Learning what a small acidic protein surface asks of an antibody

The target is the UPF0125 protein FV185_05700 from an unclassified Ferrovum bacterium. The binder is an antibody Fv, made of a VH and a VL domain. Everything here comes from computation: no binder was made or tested, so the structures are models and every binding effect is a prediction.

Target sequence: MICIVGEYVDIKVVYALRDQQWLTSLSVPELTTLEDAIQLSHILDHVPQHEKAQLVFGINGKVRPHHTKLNQGDRVEIYRPRLVNPKEQRRQRA

Starting design, VH and VL: VH: DVQLQESGPGLVKPSQSLSLTCTVTGYSITSRGAWNWIRQFPGNELEWMGYINKDGRTNYNPSLKSRISITRDTSKNQFFLQLNPVTTEDTATYYCARIDSSTGALAYWGQGTLVTVSA VL: DIKMTQSPSLMSASPGEKVTMTCSASSSVQAVYWYQQKPRSSPKPWIYLTARLASGVPARFSGSGSGTSYSLTISSMEAEDAATYYCQQVSNNLLTFGAGTKLEIK

Folding the sequences together gives this model.
């Protein structure tokens, strides 16, 4: 998607499990929030509604609040905190 | 409080030029967002005409590209529409509107000004 | 050039009824926007990025869709919801509106 009015930023949205991953590239309005970009990506359509509350979101390897504004080149990441031990979880976030 | 207000002649003759001003108060047109002209025809159809962004760059609806110009005066915090030449098919209510940079929506609209193109 | 087709062009609903209107794109788009317009007023943003409610919009409204098919739903009609609703897409440097759905209260 390309936003043709105003300024936009190019980002990626990644949802990775141990044995599979989804990656989507988006062009979004320049002050788009983390949560709005994830919604726009449709990447969570594959996740049952009751599991969505368990998900944690981050940018460039760091957990971030849902209303965080995105910057050009940001890598938006979606984590499932209980699928890995703490050691592996920290490495995956980086 | 952000306000947009259209102004200009309500009656224009065919083959002449339509010129409108959007005066913006409470927010700088050099700040975030894009500054748009949209028109609504008597049958209620909406048509996006084009925008000028905070840096002064323009983008126009291809259907109007040979006839449209959008300019601005940042010292007066105004942006302008010129459509030349006009026909009776250009009779519409003209709105100016601002795109919100966080949503991408046309978030702020003027009240609109009716322009009738008639001999 | 992408055409946006809204259906129905006119509909009525009684208070409390569920209302659904549709917006179809002639080719795939990433998202749509919805605007509410009442008589003698300019359009107001209602739903952005397909499913996000604009500020002040009641929670009874929702939006959904992907690809070429999008909808706006009111879970329980209120008299104040009577208005014309326009969908809009942005792609290829062009904003395109649908022709609108006029929603009346019975």
């Amino acid at each position: 998607m390309i936003c043709i009015v105003g300024e936009y930023v190019d980002i990626k949205v990644v949802y990775a499990l141990r044995d599979q991953q989804w990656l989507t590239s988006l062009s979004v309005p320049e002050l788009t929030t983390l949560e709005d970009a994830i919604q726009l990506s449709h990447i969570l359509d594959h996740v049952p509604q009751h599991e969505k509350a368990q998900l944690v979101f981050g940018i460039n390897g760091k957990v971030r609040p849902h209303h965080t504004k995105l910057n050009q080149g940001d890598r938006v990441e979606i984590y499932r905190p209980r699928l890995v031990n703490p050691k592996e979880q920290r490495r995956q976030r980086a | 409080d952000v306000q947009l207000q259209e102004s200009g002649p309500g009656l224009v003759k065919p083959s002449q030029s339509l010129s409108l001003t959007c005066t913006v108060t409470g927010y700088s047109i050099t700040s975030r967002g894009a500054w748009n002209w949209i028109r609504q025809f008597p049958g209620n159809e909406l048509e996006w005409m084009g925008y000028i962004n905070k840096d002064g760059r323009t983008n126009y609806n291809p259907s109007l590209k040979s006839r449209i110009s959008i300019t601005r005066d940042t010292s007066k915090n105004q942006f302008f529409l010129q459509l030349n030449p006009v026909t009776t098919e250009d009779t519409a209510t003209y709105y100016c509107a601002r795109i919100d940079s966080s949503t991408g929506a046309l978030a702020y609209w003027g009240q609109g000004t009716l322009v009738t193109v008639s001999a | 050039d992408i055409k946006m087709t809204q259906s129905p062009s006119l509909m009525s609903a009684s208070p409390g009824e569920k209302v659904t209107m549709t917006c179809s794109a002639s080719s795939s788009v990433q998202a749509v926007y919805w605007y509410q317009q009442k008589p003698r007023s300019s359009p107001k943003p209602w739903i952005y990025l397909t499913a996000r409610l604009a500020s002040g919009v009641p929670a009874r409204f929702s939006g959904s869709g992907s690809g070429t098919s999008y909808s706006l739903t009111i879970s329980s009609m209120e008299a104040e919801d009577a208005a014309t609703y326009y969908c809009q897409q942005v792609s290829n440097n062009l904003l395109t509106f649908g022709a609108g759905t006029k929603l009346e209260i019975k």

Residue numbers run sequentially along each chain as shown. In the starting model, VH covers the target's E30-L31 loop and the nearby V5 and E7. In CDR-H1, R32 lies against the target's L31. In CDR-H2, Y51 rests on V5 and K54 forms a salt bridge with E7. In CDR-H3, S101 hydrogen-bonds to E30 and pairs backbone to backbone with L31, which S102 also touches. VL covers the target's helix. In CDR-L2, L49 sits against D36 and L40, its backbone hydrogen-bonding to Q39, while R52 forms salt bridges with E35 and D36. In CDR-L3, V90 and N93 touch I4. This design is the first current lead; each trial edits the current lead, which is replaced only when an edited version is predicted to do better.

Trial 1. Problem: In CDR-H1, VH takes R32->N / G33->Y. How does predicted binding respond? Solution: It is weaker, and the current lead stays. R32 had been resting on the target's L31, while G33 had no lasting contact. The model cannot settle either new side chain. Asparagine is shorter than arginine and uncharged, which may cost the grip on the loop, but the two edits are not separated.

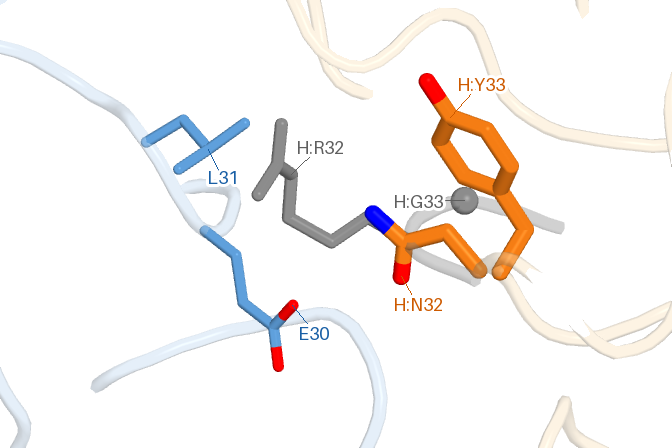
Close-up of VH R32->N / G33->Y with the target's E30 and L31; the old side chains are gray, the new ones orange and the target's residues blue. Throughout, dashed lines are the polar contacts of just the one model drawn; the text goes by what most predictions agree on, which may be fewer bonds.

Trial 2. Problem: In CDR-H3, VH takes S102->M / G104->M. Do two larger, nonpolar side chains help? Solution: The edited design is predicted to bind more weakly, so the current lead stays. S102 had sat against the target's L31, and G104 had only grazed P29. Neither methionine is placed with confidence. Perhaps there is little room here for long side chains.

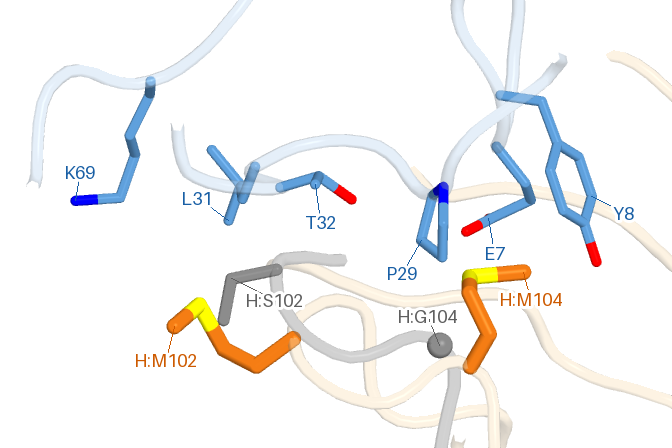
Close-up of VH S102->M / G104->M with the target's E7, Y8, P29, L31, T32 and K69.

Trial 3. Problem: In CDR-L2, VL takes L49->F / R52->K. What do a larger ring and a different basic residue do? Solution: Predicted binding is improved, and this version becomes the current lead. F49 keeps L49's contacts with the target's D36 and L40 and its backbone hydrogen bond to Q39, and adds P29. K52 keeps the salt bridges with E35 and D36 and now lies against Q39. Nearby, the side chain of VL Q30 gains a hydrogen bond to the backbone of L40. The wider nonpolar surface of phenylalanine is a plausible contributor, though the edits came together.

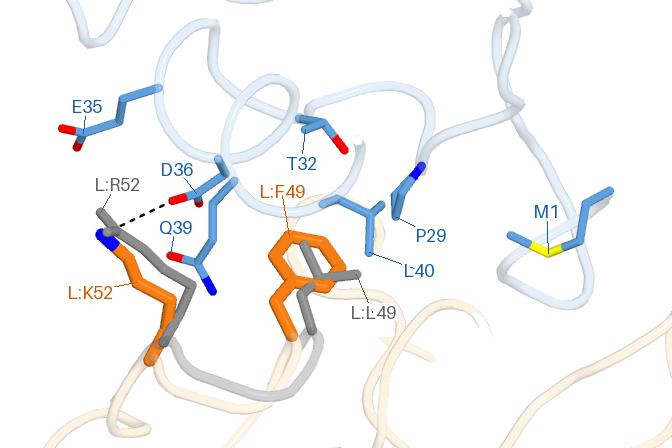
Close-up of VL L49->F / R52->K with the target's M1, P29, T32, E35, D36, Q39 and L40.

Trial 4. Problem: VH takes R32->G in CDR-H1 and VL takes Q30->M in CDR-L1. Can the design spare both side chains? Solution: By the model, it is less likely to bind, and the current lead is kept. R32 had packed on the target's E30 and L31 and formed a salt bridge with E30; G32 makes no steady contact. M30 still touches L40 and keeps its backbone hydrogen bond to H42, but loses the side-chain hydrogen bond to the backbone of L40. The lost charge and polarity probably matter, in shares that cannot be told apart.

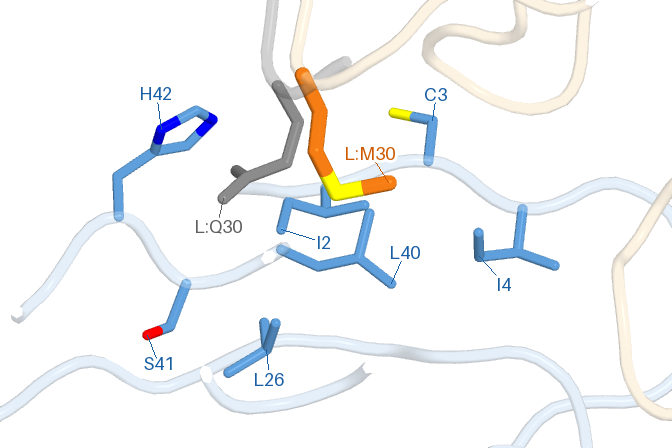
Close-up of VL Q30->M with the target's I2, C3, I4, L26, L40, S41 and H42.

Trial 5. Problem: VH takes D100->N in CDR-H3 and VL takes Y48->F in the framework. Does removing a charge and a hydroxyl matter? Solution: Predicted binding is essentially unchanged, and the current lead stays. Residue 100 has no steady target contact before or after, and Y48 had only brushed the target's D36. Such quiet positions would be expected to tolerate small changes.

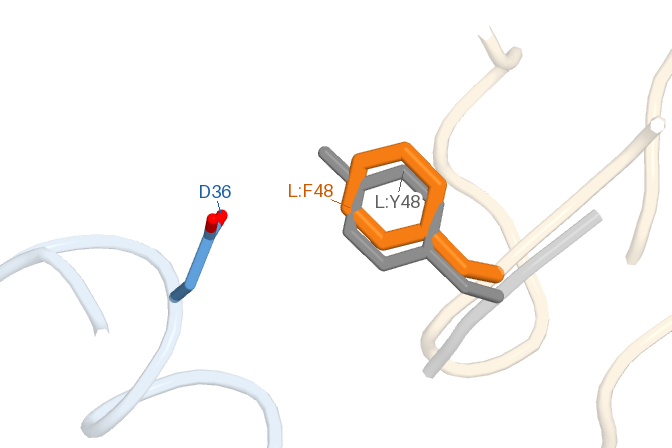
Close-up of VL Y48->F with the target's D36.

Trial 6. Problem: VH takes G33->K in CDR-H1 and D100->Y in CDR-H3. What do two much larger side chains do? Solution: Predicted affinity falls sharply, and the current lead stays. G33 had just touched the target's E30, and D100 had made no steady contact. Neither replacement finds a reliable position. Lysine's charge could in principle suit E30, so bulk is the likelier difficulty.

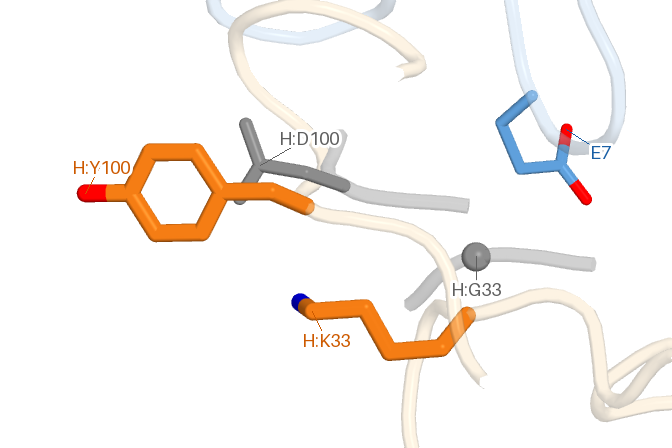
Close-up of VH G33->K / D100->Y with the target's E7.

Trial 7. Problem: VH takes R32->G in CDR-H1 and VL takes V90->G in CDR-L3. What is left when both side chains go? Solution: Weaker predicted binding, so the current lead stays. The contacts of R32 with the target's E30 and L31 vanish, and G90 only skims the C3-I4-V5 strand that V90 had packed against. VH R57 gains a salt bridge with E7, evidently not enough to compensate. Glycine simply has no side chain to offer at either place.

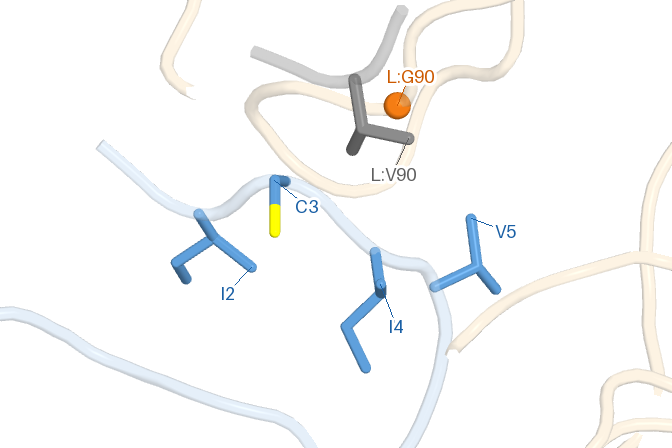
Close-up of VL V90->G with the target's I2, C3, I4 and V5.

Trial 8. Problem: VH takes K54->Y in CDR-H2, while VL takes K52->R in CDR-L2 and V90->F in CDR-L3. Do the three work together? Solution: The design is predicted to bind much more weakly, and the current lead stays. K54 had rested on the target's E7, K52 had bridged E35 and D36, and V90 had packed on C3, I4 and V5. None of the new side chains is confidently placed. Tyrosine gives up a positive charge near E7, but the blame cannot be divided.

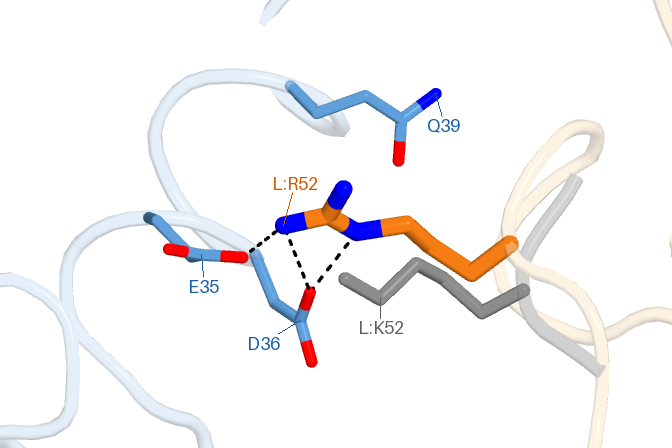
Close-up of VL K52->R with the target's E35, D36 and Q39.

Trial 9. Problem: VH takes G104->L in CDR-H3 and VL takes Q30->W in CDR-L1. Is more nonpolar bulk welcome? Solution: Predicted binding is far weaker, and the current lead stays. G104 had only grazed the target's P29, whereas Q30 had touched C3 and L40 and hydrogen-bonded to L40 and H42. Neither new side chain is modelled with confidence, and size is the likely obstacle.

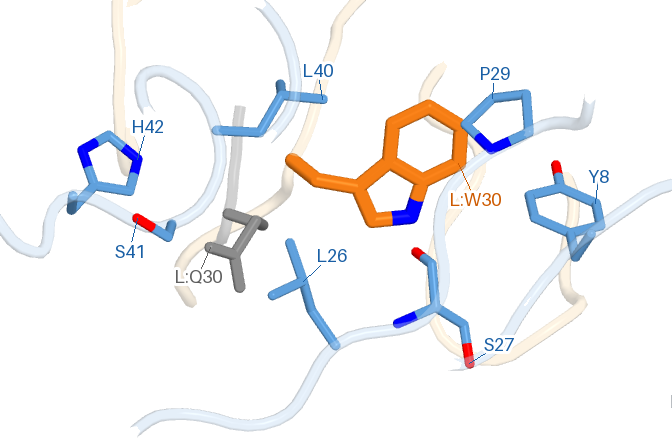
Close-up of VL Q30->W with the target's Y8, L26, S27, P29, L40, S41 and H42.

Trial 10. Problem: VH takes R32->K in CDR-H1 and VL takes L95->F in CDR-L3. Is keeping the positive charge enough? Solution: The pair is less likely to bind, by the model, so the current lead stays. K32 holds the salt bridge with the target's E30 but no longer packs on E30 or L31. F95 loses the contact L95 had with V5. Lysine's slimmer end may cover the loop less well than arginine's, though F95 could equally be responsible.

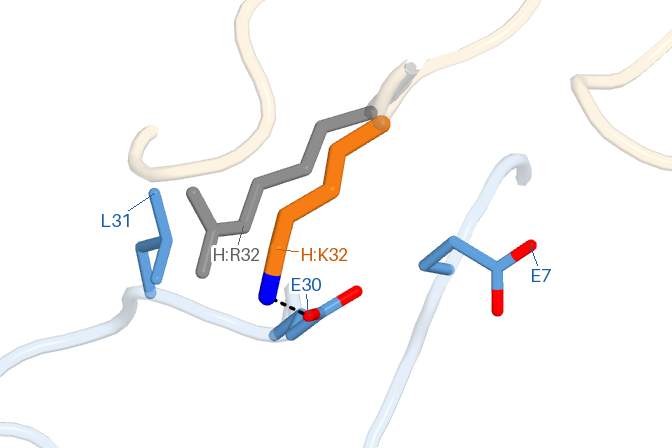
Close-up of VH R32->K with the target's E7, E30 and L31.

Trial 11. Problem: VH takes T103->R in CDR-H3 and VL takes K52->R in CDR-L2. Do two arginines suit an acidic surface? Solution: Predicted affinity falls, and the current lead stays. R103 skims the target's P29 just as T103 did. R52 keeps the salt bridges with E35 and D36 and the contact with Q39, and also packs on E35. These contacts do not explain the drop.

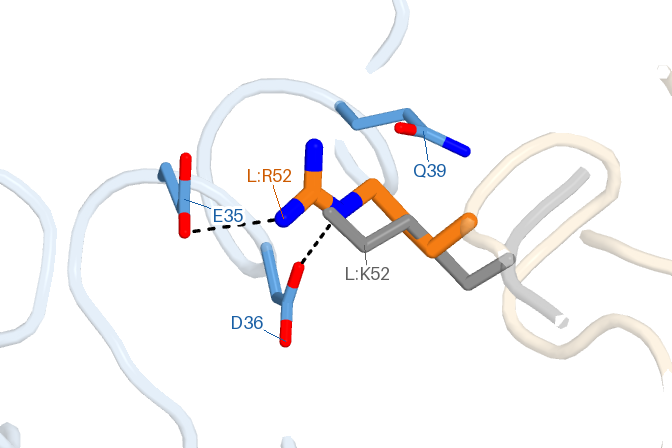
Close-up of VL K52->R, in the version paired with VH T103->R, with the target's E35, D36 and Q39.

Trial 12. Problem: VH takes R32->T in CDR-H1 and VL takes Q30->L in CDR-L1. Can smaller or less polar side chains stand in? Solution: Predicted binding is reduced, and the current lead stays. T32 still touches the target's E30 but loses the salt bridge and the contact with L31. L30 packs on C3, L40 and H42 and keeps its backbone hydrogen bond to H42, yet the side-chain bond to the backbone of L40 is gone. Leucine cannot form such a bond, and threonine carries no charge.

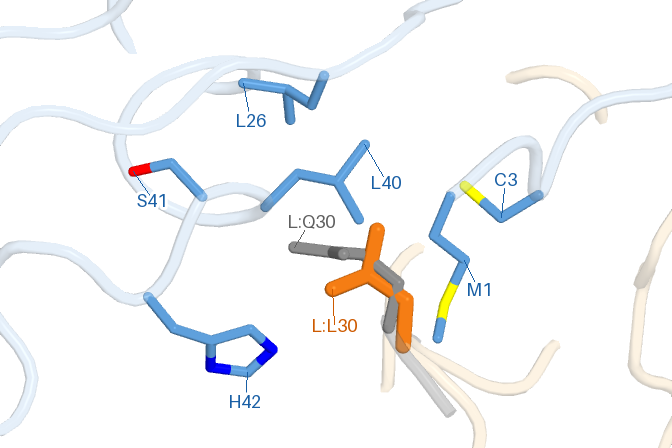
Close-up of VL Q30->L with the target's M1, C3, L26, L40, S41 and H42.

Trial 13. Problem: VH takes K54->R in CDR-H2 and T103->S in CDR-H3, while VL takes V90->H in CDR-L3. What does this mixture do? Solution: It is predicted to bind more tightly and becomes the current lead. The modelled pose shifts. R54 now forms a salt bridge with the target's E30 and a hydrogen bond to the backbone of G6. H90 leaves C3, I4 and V5 to pack on and hydrogen-bond to Y8. S103 only grazes P29, as T103 did. VL Q30 reaches L26 and S27, while VH Y51 and I99 lose V5. Histidine, both aromatic and polar, is a sensible partner for tyrosine, but no single edit can claim the gain.

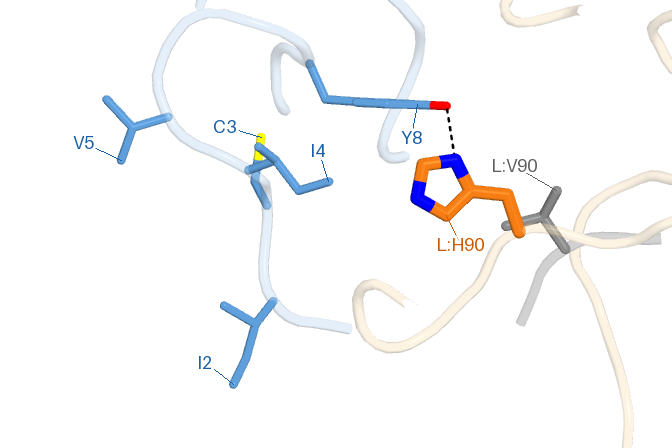
Close-up of VL V90->H with the target's I2, C3, I4, V5 and Y8.

Trial 14. Problem: VH takes S31->G in CDR-H1 and D55->G in CDR-H2. Are these side chains needed? Solution: Apparently not: predicted binding stays about the same, and the current lead is kept. Neither position has a steady target contact before or after, which fits the flat result.

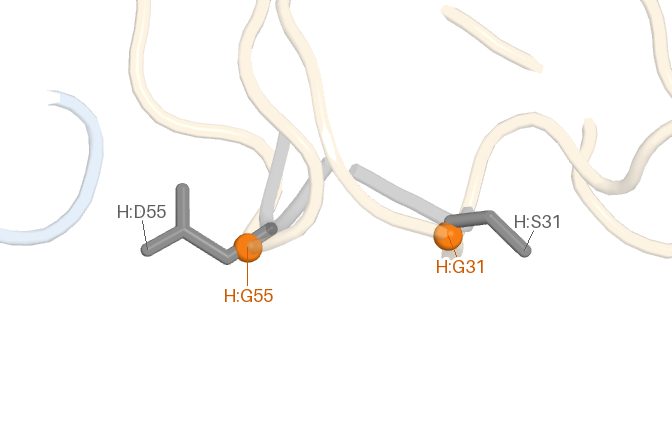
Close-up of VH S31->G / D55->G; no target residue is close enough to be drawn.

Trial 15. Problem: VH takes D55->G in CDR-H2 and VL takes A31->M in CDR-L1. Does a longer nonpolar side chain on VL add anything? Solution: Predicted binding is stronger, and this version becomes the current lead. A31 had only brushed the target's L40; M31 packs on it. Residue 55 still makes no steady contact, but VH N53 gains a hydrogen bond to E7. Since D55->G made no clear difference alongside S31->G, M31's added nonpolar contact is the likelier source, though it was not tested alone.

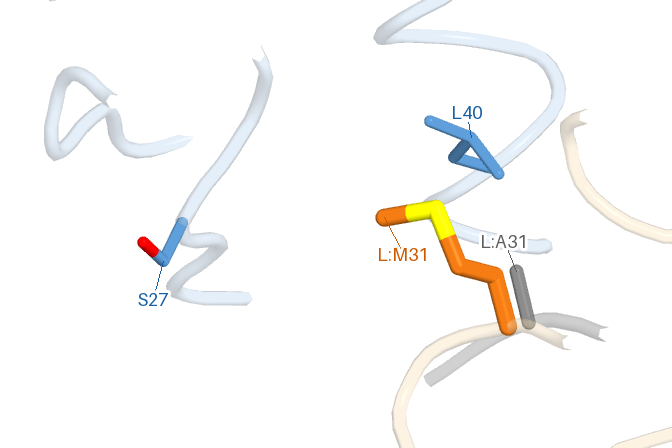
Close-up of VL A31->M with the target's S27 and L40.

The last current lead is the overall best, and its predicted binding is far stronger than the starting design's. It carries VH K54->R / D55->G / T103->S and VL A31->M / L49->F / R52->K / V90->H. Confidence in its modelled interface is moderate.

Final design, VH and VL: VH: DVQLQESGPGLVKPSQSLSLTCTVTGYSITSRGAWNWIRQFPGNELEWMGYINRGGRTNYNPSLKSRISITRDTSKNQFFLQLNPVTTEDTATYYCARIDSSSGALAYWGQGTLVTVSA VL: DIKMTQSPSLMSASPGEKVTMTCSASSSVQMVYWYQQKPRSSPKPWIYFTAKLASGVPARFSGSGSGTSYSLTISSMEAEDAATYYCQQHSNNLLTFGAGTKLEIK

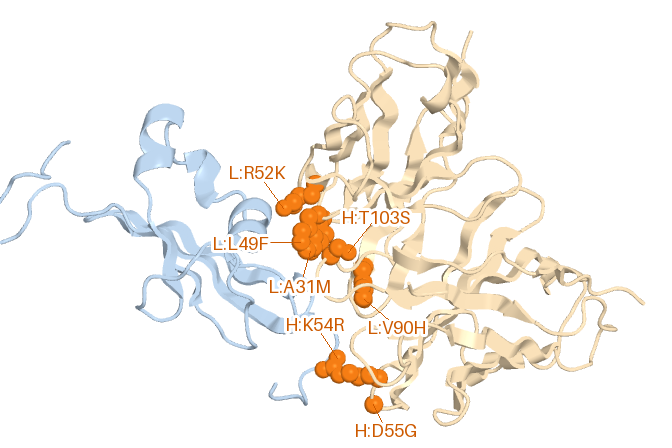
The whole final complex, with the target pale blue, the binder pale orange and the side chains that differ from the start shown as orange spheres.

What this target wants from a binder, as far as the predictions go, is positive charge beside its acidic residues, nonpolar cover on its helix and restraint elsewhere. At VH 32 they favor arginine, which bridges E30 and touches L31; asparagine, glycine, lysine and threonine all came with weaker predicted binding, though always beside another edit. At VH 54, arginine appears in a gain and tyrosine in a large loss. VH S101 and S102 hold the E30-L31 loop. On VL, the predictions favor phenylalanine at 49 and methionine at 31 against L40, and histidine at 90 facing Y8, where glycine and phenylalanine fared worse in combination. Q30 is best left polar: methionine, leucine and tryptophan all accompanied losses. At VL 52 lysine looks preferable to arginine, for reasons the contacts do not show. Large side chains at VH 33 and 104 are best avoided, as is tyrosine at VH 100, while VH 31 and 55 appear to tolerate glycine. Most of these edits were tried together, so each lesson is a lead to test, not a rule.